# Fitting a nanobody to a DUF2283 protein

How does a binder grip a surface that offers so little to hold? This site, on a DUF2283 domain-containing protein from a Solirubrobacterales bacterium, was rich in alanine, glycine and proline, with acidic side chains among them. A partner had to cover small nonpolar groups while satisfying exposed backbone and accommodating charge.

The target: MSVTVADIEFAQHHYDDRGDVLYLSVDGYDGHAPSPHADATPEGHGIEWDDKWRVIAMTLVNFKWLIERDGELRITWPDGHVTRDEPFRVLAAAA

The starting nanobody: QVQLVESGGGLVQPGRSLRLSCAASGYDVSDYGMAWYRQAPGKQRELVASIFSSGSTKYADSVKGRFTISRDNGKNTVYLQMNSLKPEDTAVYYCNVGGGNYWGQGTQVTVSS

Predicted starting complex, target first:
């Protein structure tokens, strides 16, 4: 079952409840090798891109905690635009 | 394989300083965003400081003016300079690459009055 965040579909997801971290990745993602590009967001999340700058993974840190605080999943992208996802659409990935 | 190793923690008195290091292997720190987190027992992991791929930085309100994140590309290492330490800073400190699934093992900082 896929999960959509910021209009990006991720074929794989894993929630680590010890750290409150949601890991998202596209099909074929190799988590053992460094991605060509990666950056943090002001919210503390991580984004990984392939060599063509397509998003291939996200790491959403303090996932449930930030959604509770903000009422949404807010991501500030490196180009400055902000995406907001409704909690009910993304919280299922952490069930 | 990407690895992150935190070091520099210890037991210090309030008001003292420590410098944490996050040594990276398997990638160049110059190209990636990096962040320091901390977690005290029974508490939520707290974002402490970020250095973005652009080189700009961001700090939690609780550490502004006391902590400084920096990057040494020649040593492939990210630092957290922690000045004016308080008992409330006691935690395990973790570094993380902005690529998400690479966390270090943590280094303990204990500030006791």
């Amino acid at each position: 079952m896929s999960v959509t965040v910021a209009d990006i579909e991720f074929a794989q997801h894993h929630y680590d409840d010890r750290g409150d971290v949601l890991y998202l990745s596209v099909d074929g993602y190799d988590g053992h090798a460094p991605s060509p590009h990666a950056d943090a967001t002001p919210e503390g999340h991580g984004i990984e891109w392939d060599d063509k700058w397509r998003v291939i993974a996200m790491t959403l840190v303090n996932f449930k905690w930030l959604i509770e605080r903000d009422g949404e999943l807010r991501i500030t992208w490196p180009d400055g635009h902000v995406t907001r996802d409704e909690p009910f659409r993304v919280l299922a990935a952490a069930a | 394989q990407v690895q992150l190793v935190e070091s520099g923690g210890g037991l210090v008195q309030p008001g003292r300083s420590l410098r944490l290091s996050c040594a990276a292997s398997g990638y160049d720190v110059s190209d990636y965003g990096m962040a320091w987190y901390r977690q005290a027992p029974g508490k939520q992991r707290e974002l402490v400081a970020s250095i973005f791929s652009s080189g700009s930085t961001k700090y939690a309100d609780s550490v502004k003016g006391r902590f400084t994140i920096s990057r040494d590309n020649g040593k492939n290492t990210v630092y957290l300079q922690m000045n004016s330490l308080k008992p409330e800073d006691t935690a395990v400190y973790y570094c993380n690459v902005g690529g998400g699934n690479y966390w270090g093992q943590g280094t303990q900082v204990t500030v006791s009055s």

Every structure and binding effect described here was computed rather than measured. Numbering runs sequentially along each chain, not by an antibody scheme. All changes were in the nanobody, and each trial was built on, and compared with, the best design so far.

## Around the CDR loops

Trial 1 combined Y32L and S53Y. In CDR1, Y32 had hydrogen-bonded to the backbone of target S35 and rested against A38. In CDR2, S53 had hydrogen-bonded to target D39. The pair came out far behind in the prediction, with no reliable docking arrangement. Lost hydrogen bonding or crowding by the new tyrosine could have been responsible.

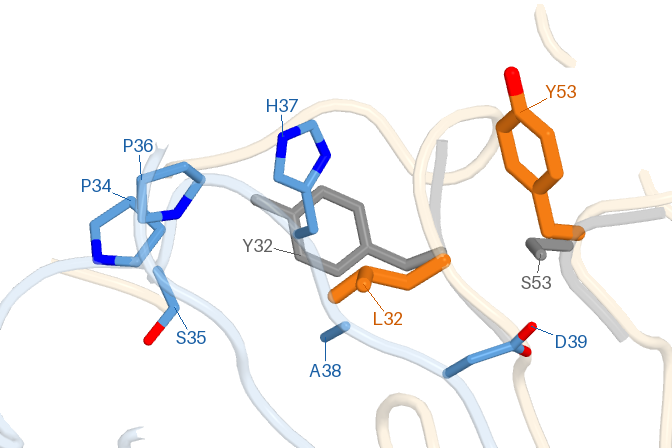
Y32L and S53Y overlaid on the earlier pose near target S35, A38 and D39, with old side chains gray, new ones orange and target residues blue. Throughout, dashed lines are the polar contacts of just the one model drawn; the text counts only contacts that most of the models share.

Trial 2 paired F52H with G100V. F52, in CDR2, had lain against target A40, T41 and P42, while G100, in CDR3, had grazed target Y23, E48 and T59. The variant underperformed badly in silico and could not be placed with confidence. Histidine was more polar and valine bulkier than what they replaced, and either might have mattered.

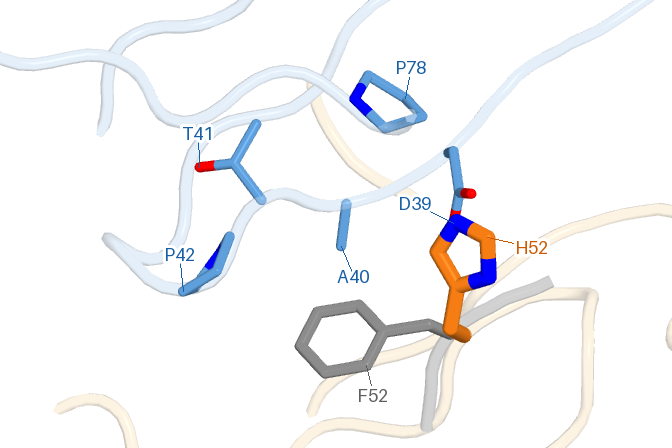
F52H overlaid on the earlier pose beside target A40, T41 and P42.

Trial 3 brought G33I and Y102L. G33, in CDR1, had brushed target A38, D39 and A40, and Y102, in CDR3, had hydrogen-bonded to the backbone of target G31 and A33. Together they were predicted to be severely damaging. No dependable complex emerged, perhaps because leucine lacked the hydroxyl or isoleucine lacked room.

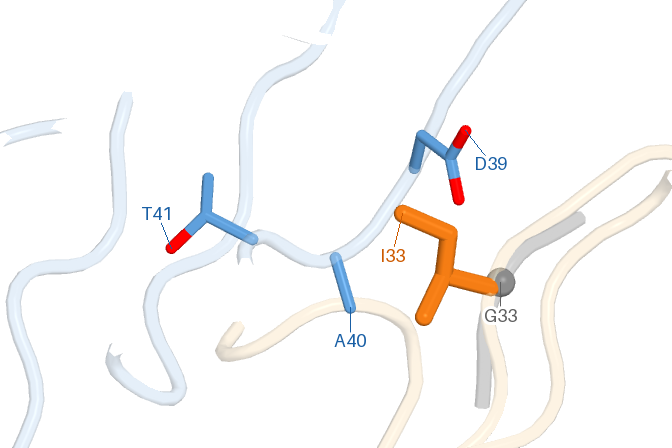
G33I overlaid on the earlier pose near target D39, A40 and T41.

Trial 4 introduced G98D and G99E in CDR3. G98 had bonded backbone to backbone with target I47, and G99 had lightly touched target Y29, D39, I47, E48 and T59. This design fell far behind in the prediction, and its placement became uncertain. Repulsion from target D39 and E48 was one possible cause, lost glycine flexibility another.

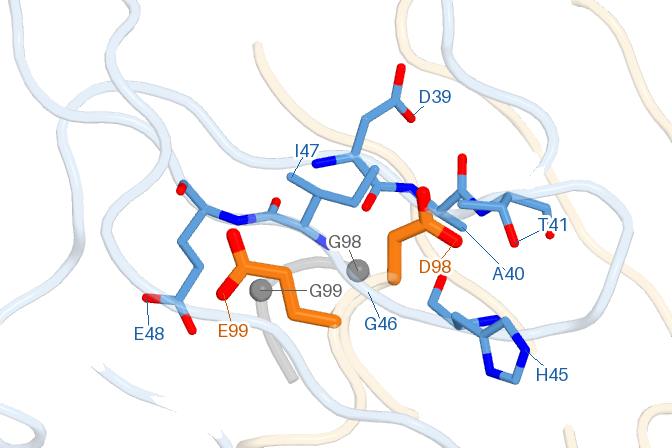
G98D and G99E overlaid on the earlier pose near target D39, I47 and E48.

Trial 5 made F52L alone, replacing the ring that covered target A40, T41 and P42. It underperformed in silico. Leucine settled against target D39 instead. Binder Y27 and Y32 gained packing with target P34 and S35, respectively, but binder K58 lost its hydrogen bond to the backbone of target P42. Leucine apparently gave up the ring's coverage without offering the aspartate a polar partner.

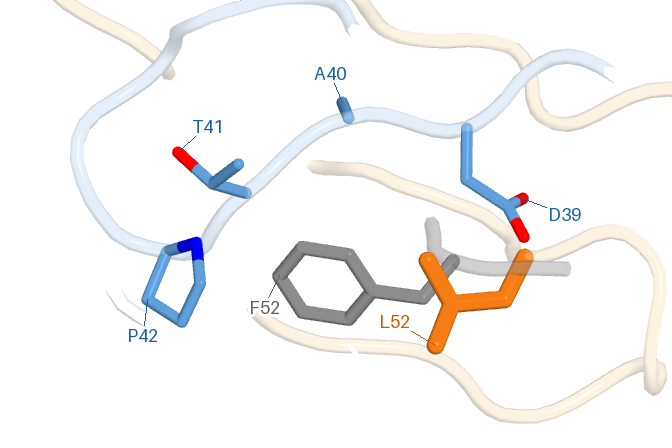
F52L beside target D39, A40, T41 and P42.

## CDR3 and the target's strands

Trial 6, still on the starting design, made G98R and G99N, at the glycine bonded to target I47 and its lightly engaged neighbor. The combination was predicted to be highly damaging and gave no trustworthy pose. Since neither new residue was acidic, size or backbone geometry offered a more general explanation than negative charge.

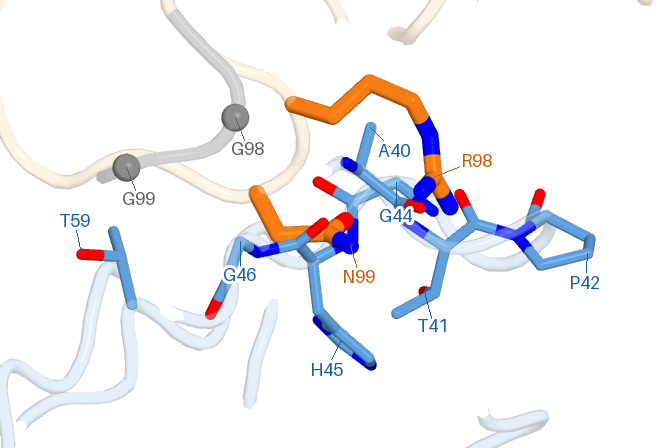
G98R and G99N overlaid on the earlier pose near target T41, G44, G46 and T59.

Trial 7 tested G100N, where glycine had skimmed target Y23, E48 and T59. It underperformed heavily in silico, leaving the docking unresolved. This isolated change suggested that the position needed glycine's small size or its unusual backbone angles.

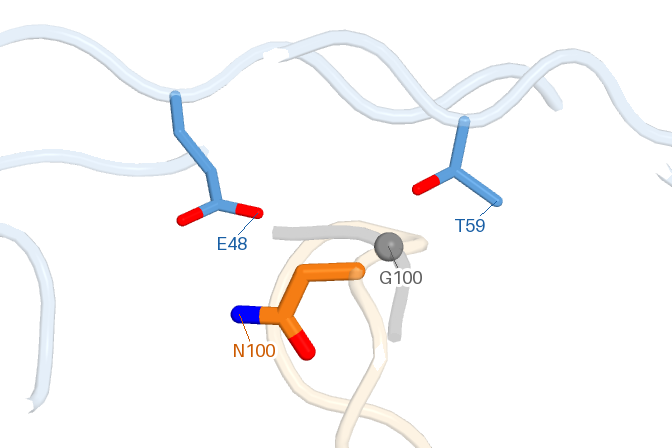
G100N near target E48 and T59.

Trial 8 joined G99R to G100A. Both glycines had made only glancing contacts, including with target E48 and T59. The prediction put this variant far behind, without a credible pose. Even a methyl group at position 100 may have been too much, though arginine could equally have been at fault.

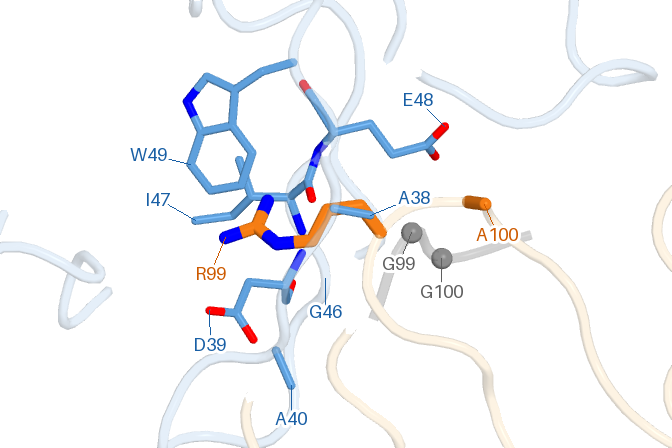
G99R and G100A overlaid on the earlier pose near target D39, I47 and E48.

Trial 9 joined G99F to N101A. G99 had only brushed the target around D39 and T59, while N101 had leaned on target Y23. The pair came out ahead in the prediction and became the best design so far.

F99 packed against target A38, D39 and A40, its backbone hydrogen-bonded to target T59, and A101 kept the contact with target Y23. The whole pose shifted. Binder Y32 traded its contacts with target S35 and A38 for P34, and binder Y37 left target V61. Target D39 gained packing from binder F52 and a salt bridge from binder K58. The new ring plausibly covered surface that glycine had left bare, although neither change was made alone.

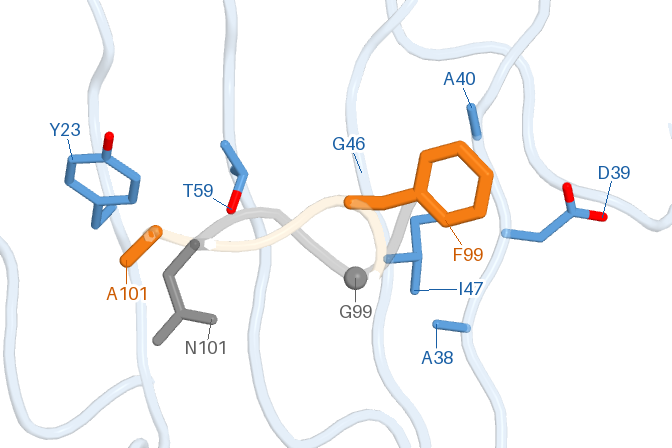
G99F and N101A with target Y23, A38, D39, A40 and T59.

Trial 10 made F99I, exchanging the ring on target A38, D39 and A40 for a branched chain. This was predicted to be very damaging, and no convincing complex remained. Hydrophobicity alone seemed insufficient, so the ring's flat shape or reach probably mattered.

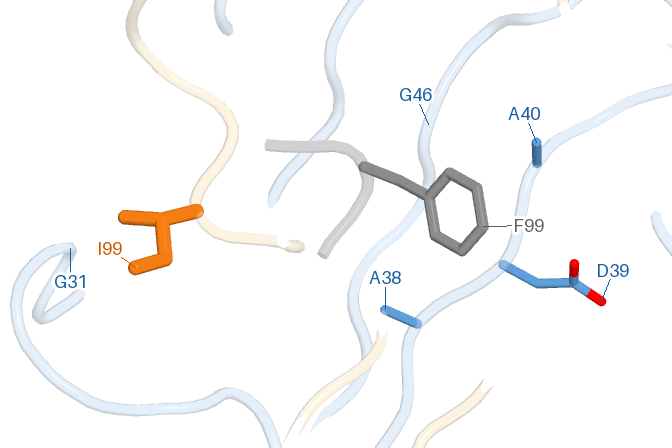
F99I overlaid on the earlier pose near target A38, D39 and A40.

## The surface from target P34 to A40

Trial 11 combined D28T and F52R. D28, in CDR1, had no persistent target contact, and F52 by now rested on target D39. The variant outperformed the best design so far in silico, and both changes were carried forward. R52 formed a salt bridge with target D39, while T28 remained unengaged. Charge pairing was the likelier explanation, though it was not isolated.

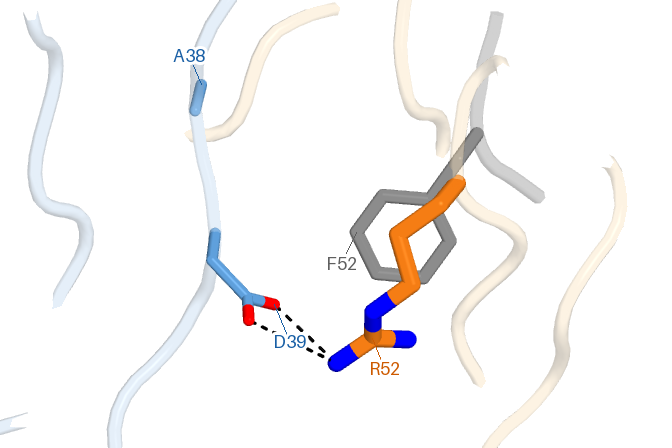
F52R beside target A38 and D39.

Trial 12 made F99P, again replacing the ring over target A38, D39 and A40. It finished far behind in the prediction, with no reliable placement. Proline removed the aromatic surface and constrained the backbone, and either effect could have disrupted CDR3.

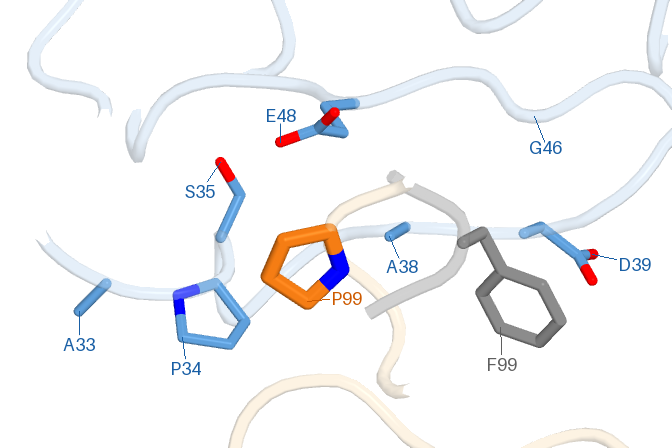
F99P overlaid on the earlier pose near target P34, A38 and D39.

Trial 13 paired Y32F with K58N. Y32 now lay along target P34, S35 and P36, and K58, in CDR2, only grazed target D39. The changes were predicted to be tolerated, with about the same result, and were not kept. F32 preserved the packing, and N58 made no lasting contact. Neither the hydroxyl nor the lysine's charge seemed important in this pose.

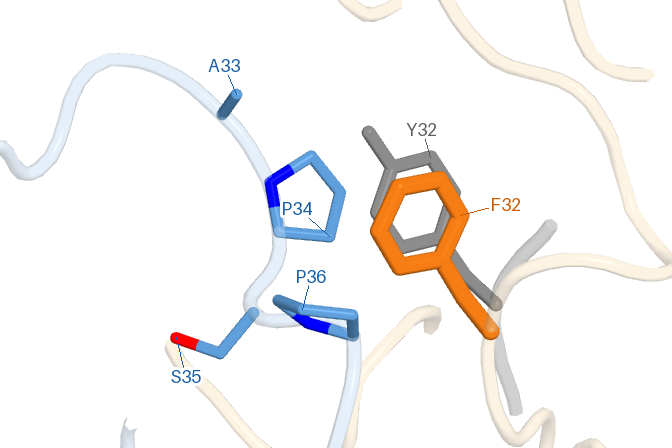
Y32F alongside target P34, S35 and P36.

Trial 14 made S53P in CDR2, where serine no longer had a steady target partner. It outperformed the best design so far in silico and was retained. Proline had no steady partner either, although binder V2 picked up packing with target P34. The local contacts did not explain the gain, but proline may have stiffened the loop beside binder R52.

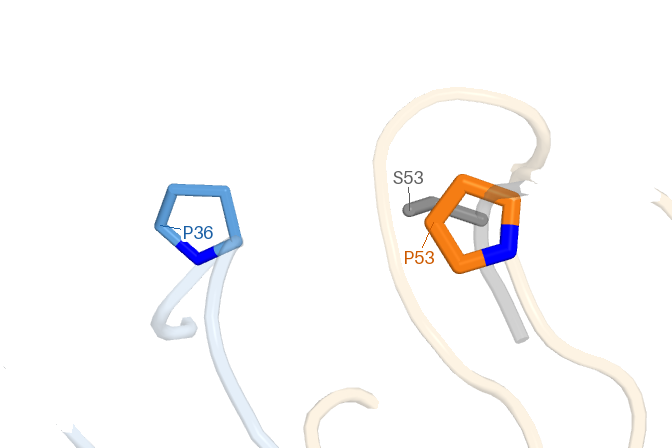
S53P with target P36.

## The edges of CDR1 and CDR3

Trial 15 introduced S30E and G100E. S30, in CDR1, had no regular target contact, and G100 still skimmed target Y23, E48 and T59. The design underperformed severely in silico and lacked a dependable pose. Given G100N, position 100 was the stronger suspect, perhaps with added repulsion from target E48.

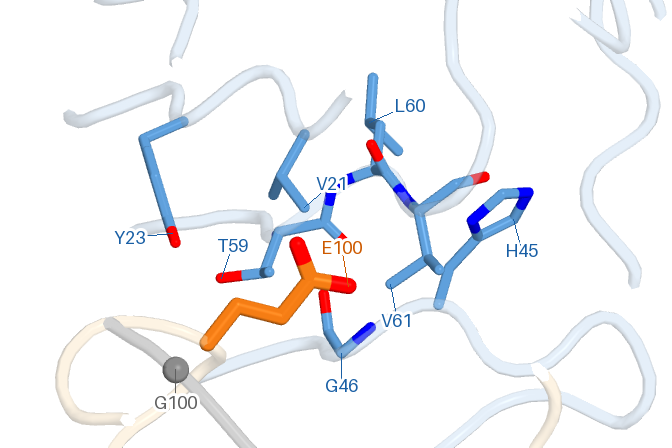
G100E overlaid on the earlier pose near target Y23, T59 and V61.

Trial 16 made D31E in CDR1, where aspartate had just reached target P36. It came out about level in the prediction and was not adopted. Glutamate touched that proline just as lightly, suggesting that the extra length had little to act on.

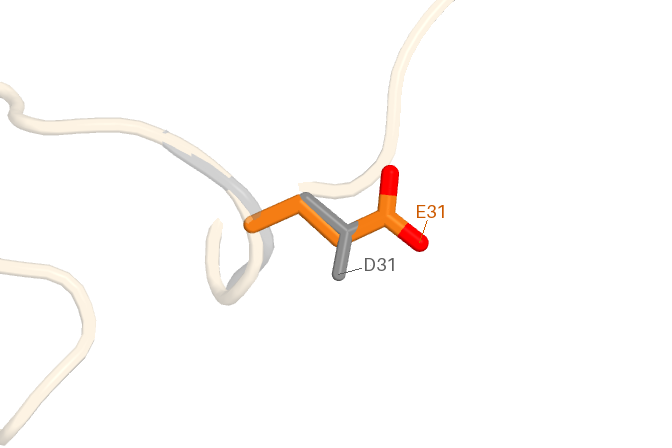
D31E on the nanobody.

## What the target asked of a binder

The best design overall came from trial 14 and carried D28T, F52R, S53P, G99F and N101A. It came out far ahead of the start in the prediction, with a confidently modelled interface.

Its sequence: QVQLVESGGGLVQPGRSLRLSCAASGYTVSDYGMAWYRQAPGKQRELVASIRPSGSTKYADSVKGRFTISRDNGKNTVYLQMNSLKPEDTAVYYCNVGFGAYWGQGTQVTVSS

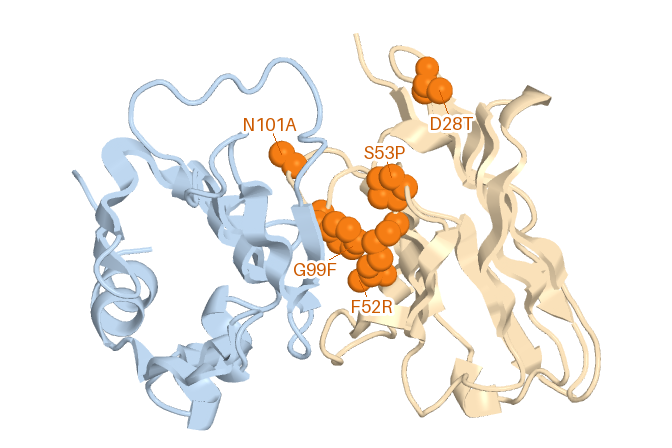
The final complex, with the target pale blue, the binder pale orange and side chains that differ from the start as orange spheres.

So what should we take away? The predictions favored an aromatic ring at binder position 99, over target A38, D39 and A40, and a long, positive side chain at 52, paired with target D39. Either tyrosine or phenylalanine served at binder position 32, along target P34 to P36, and alanine sufficed at 101, against target Y23. Proline was favored at 53 without steady contact.

Unchanged residues carried the rest of the modelled interface. Binder Y102 hydrogen-bonded to the backbone of target G31 and A33, and joined binder V2 and V97 around target P34. In the framework, Y37 and L47 met target G44, Q44 and R45 engaged the target's V61, N62 and W65 patch, and W103 hydrogen-bonded to target Y23.

The predictions argued against leucine at binder position 52, isoleucine or proline at 99, and replacing G100. They also favored keeping G98, though it was only ever changed together with its neighbor. The preferred CDR3 held a phenylalanine between two glycines, which probably gave the loop the room and freedom to lay that ring on the target.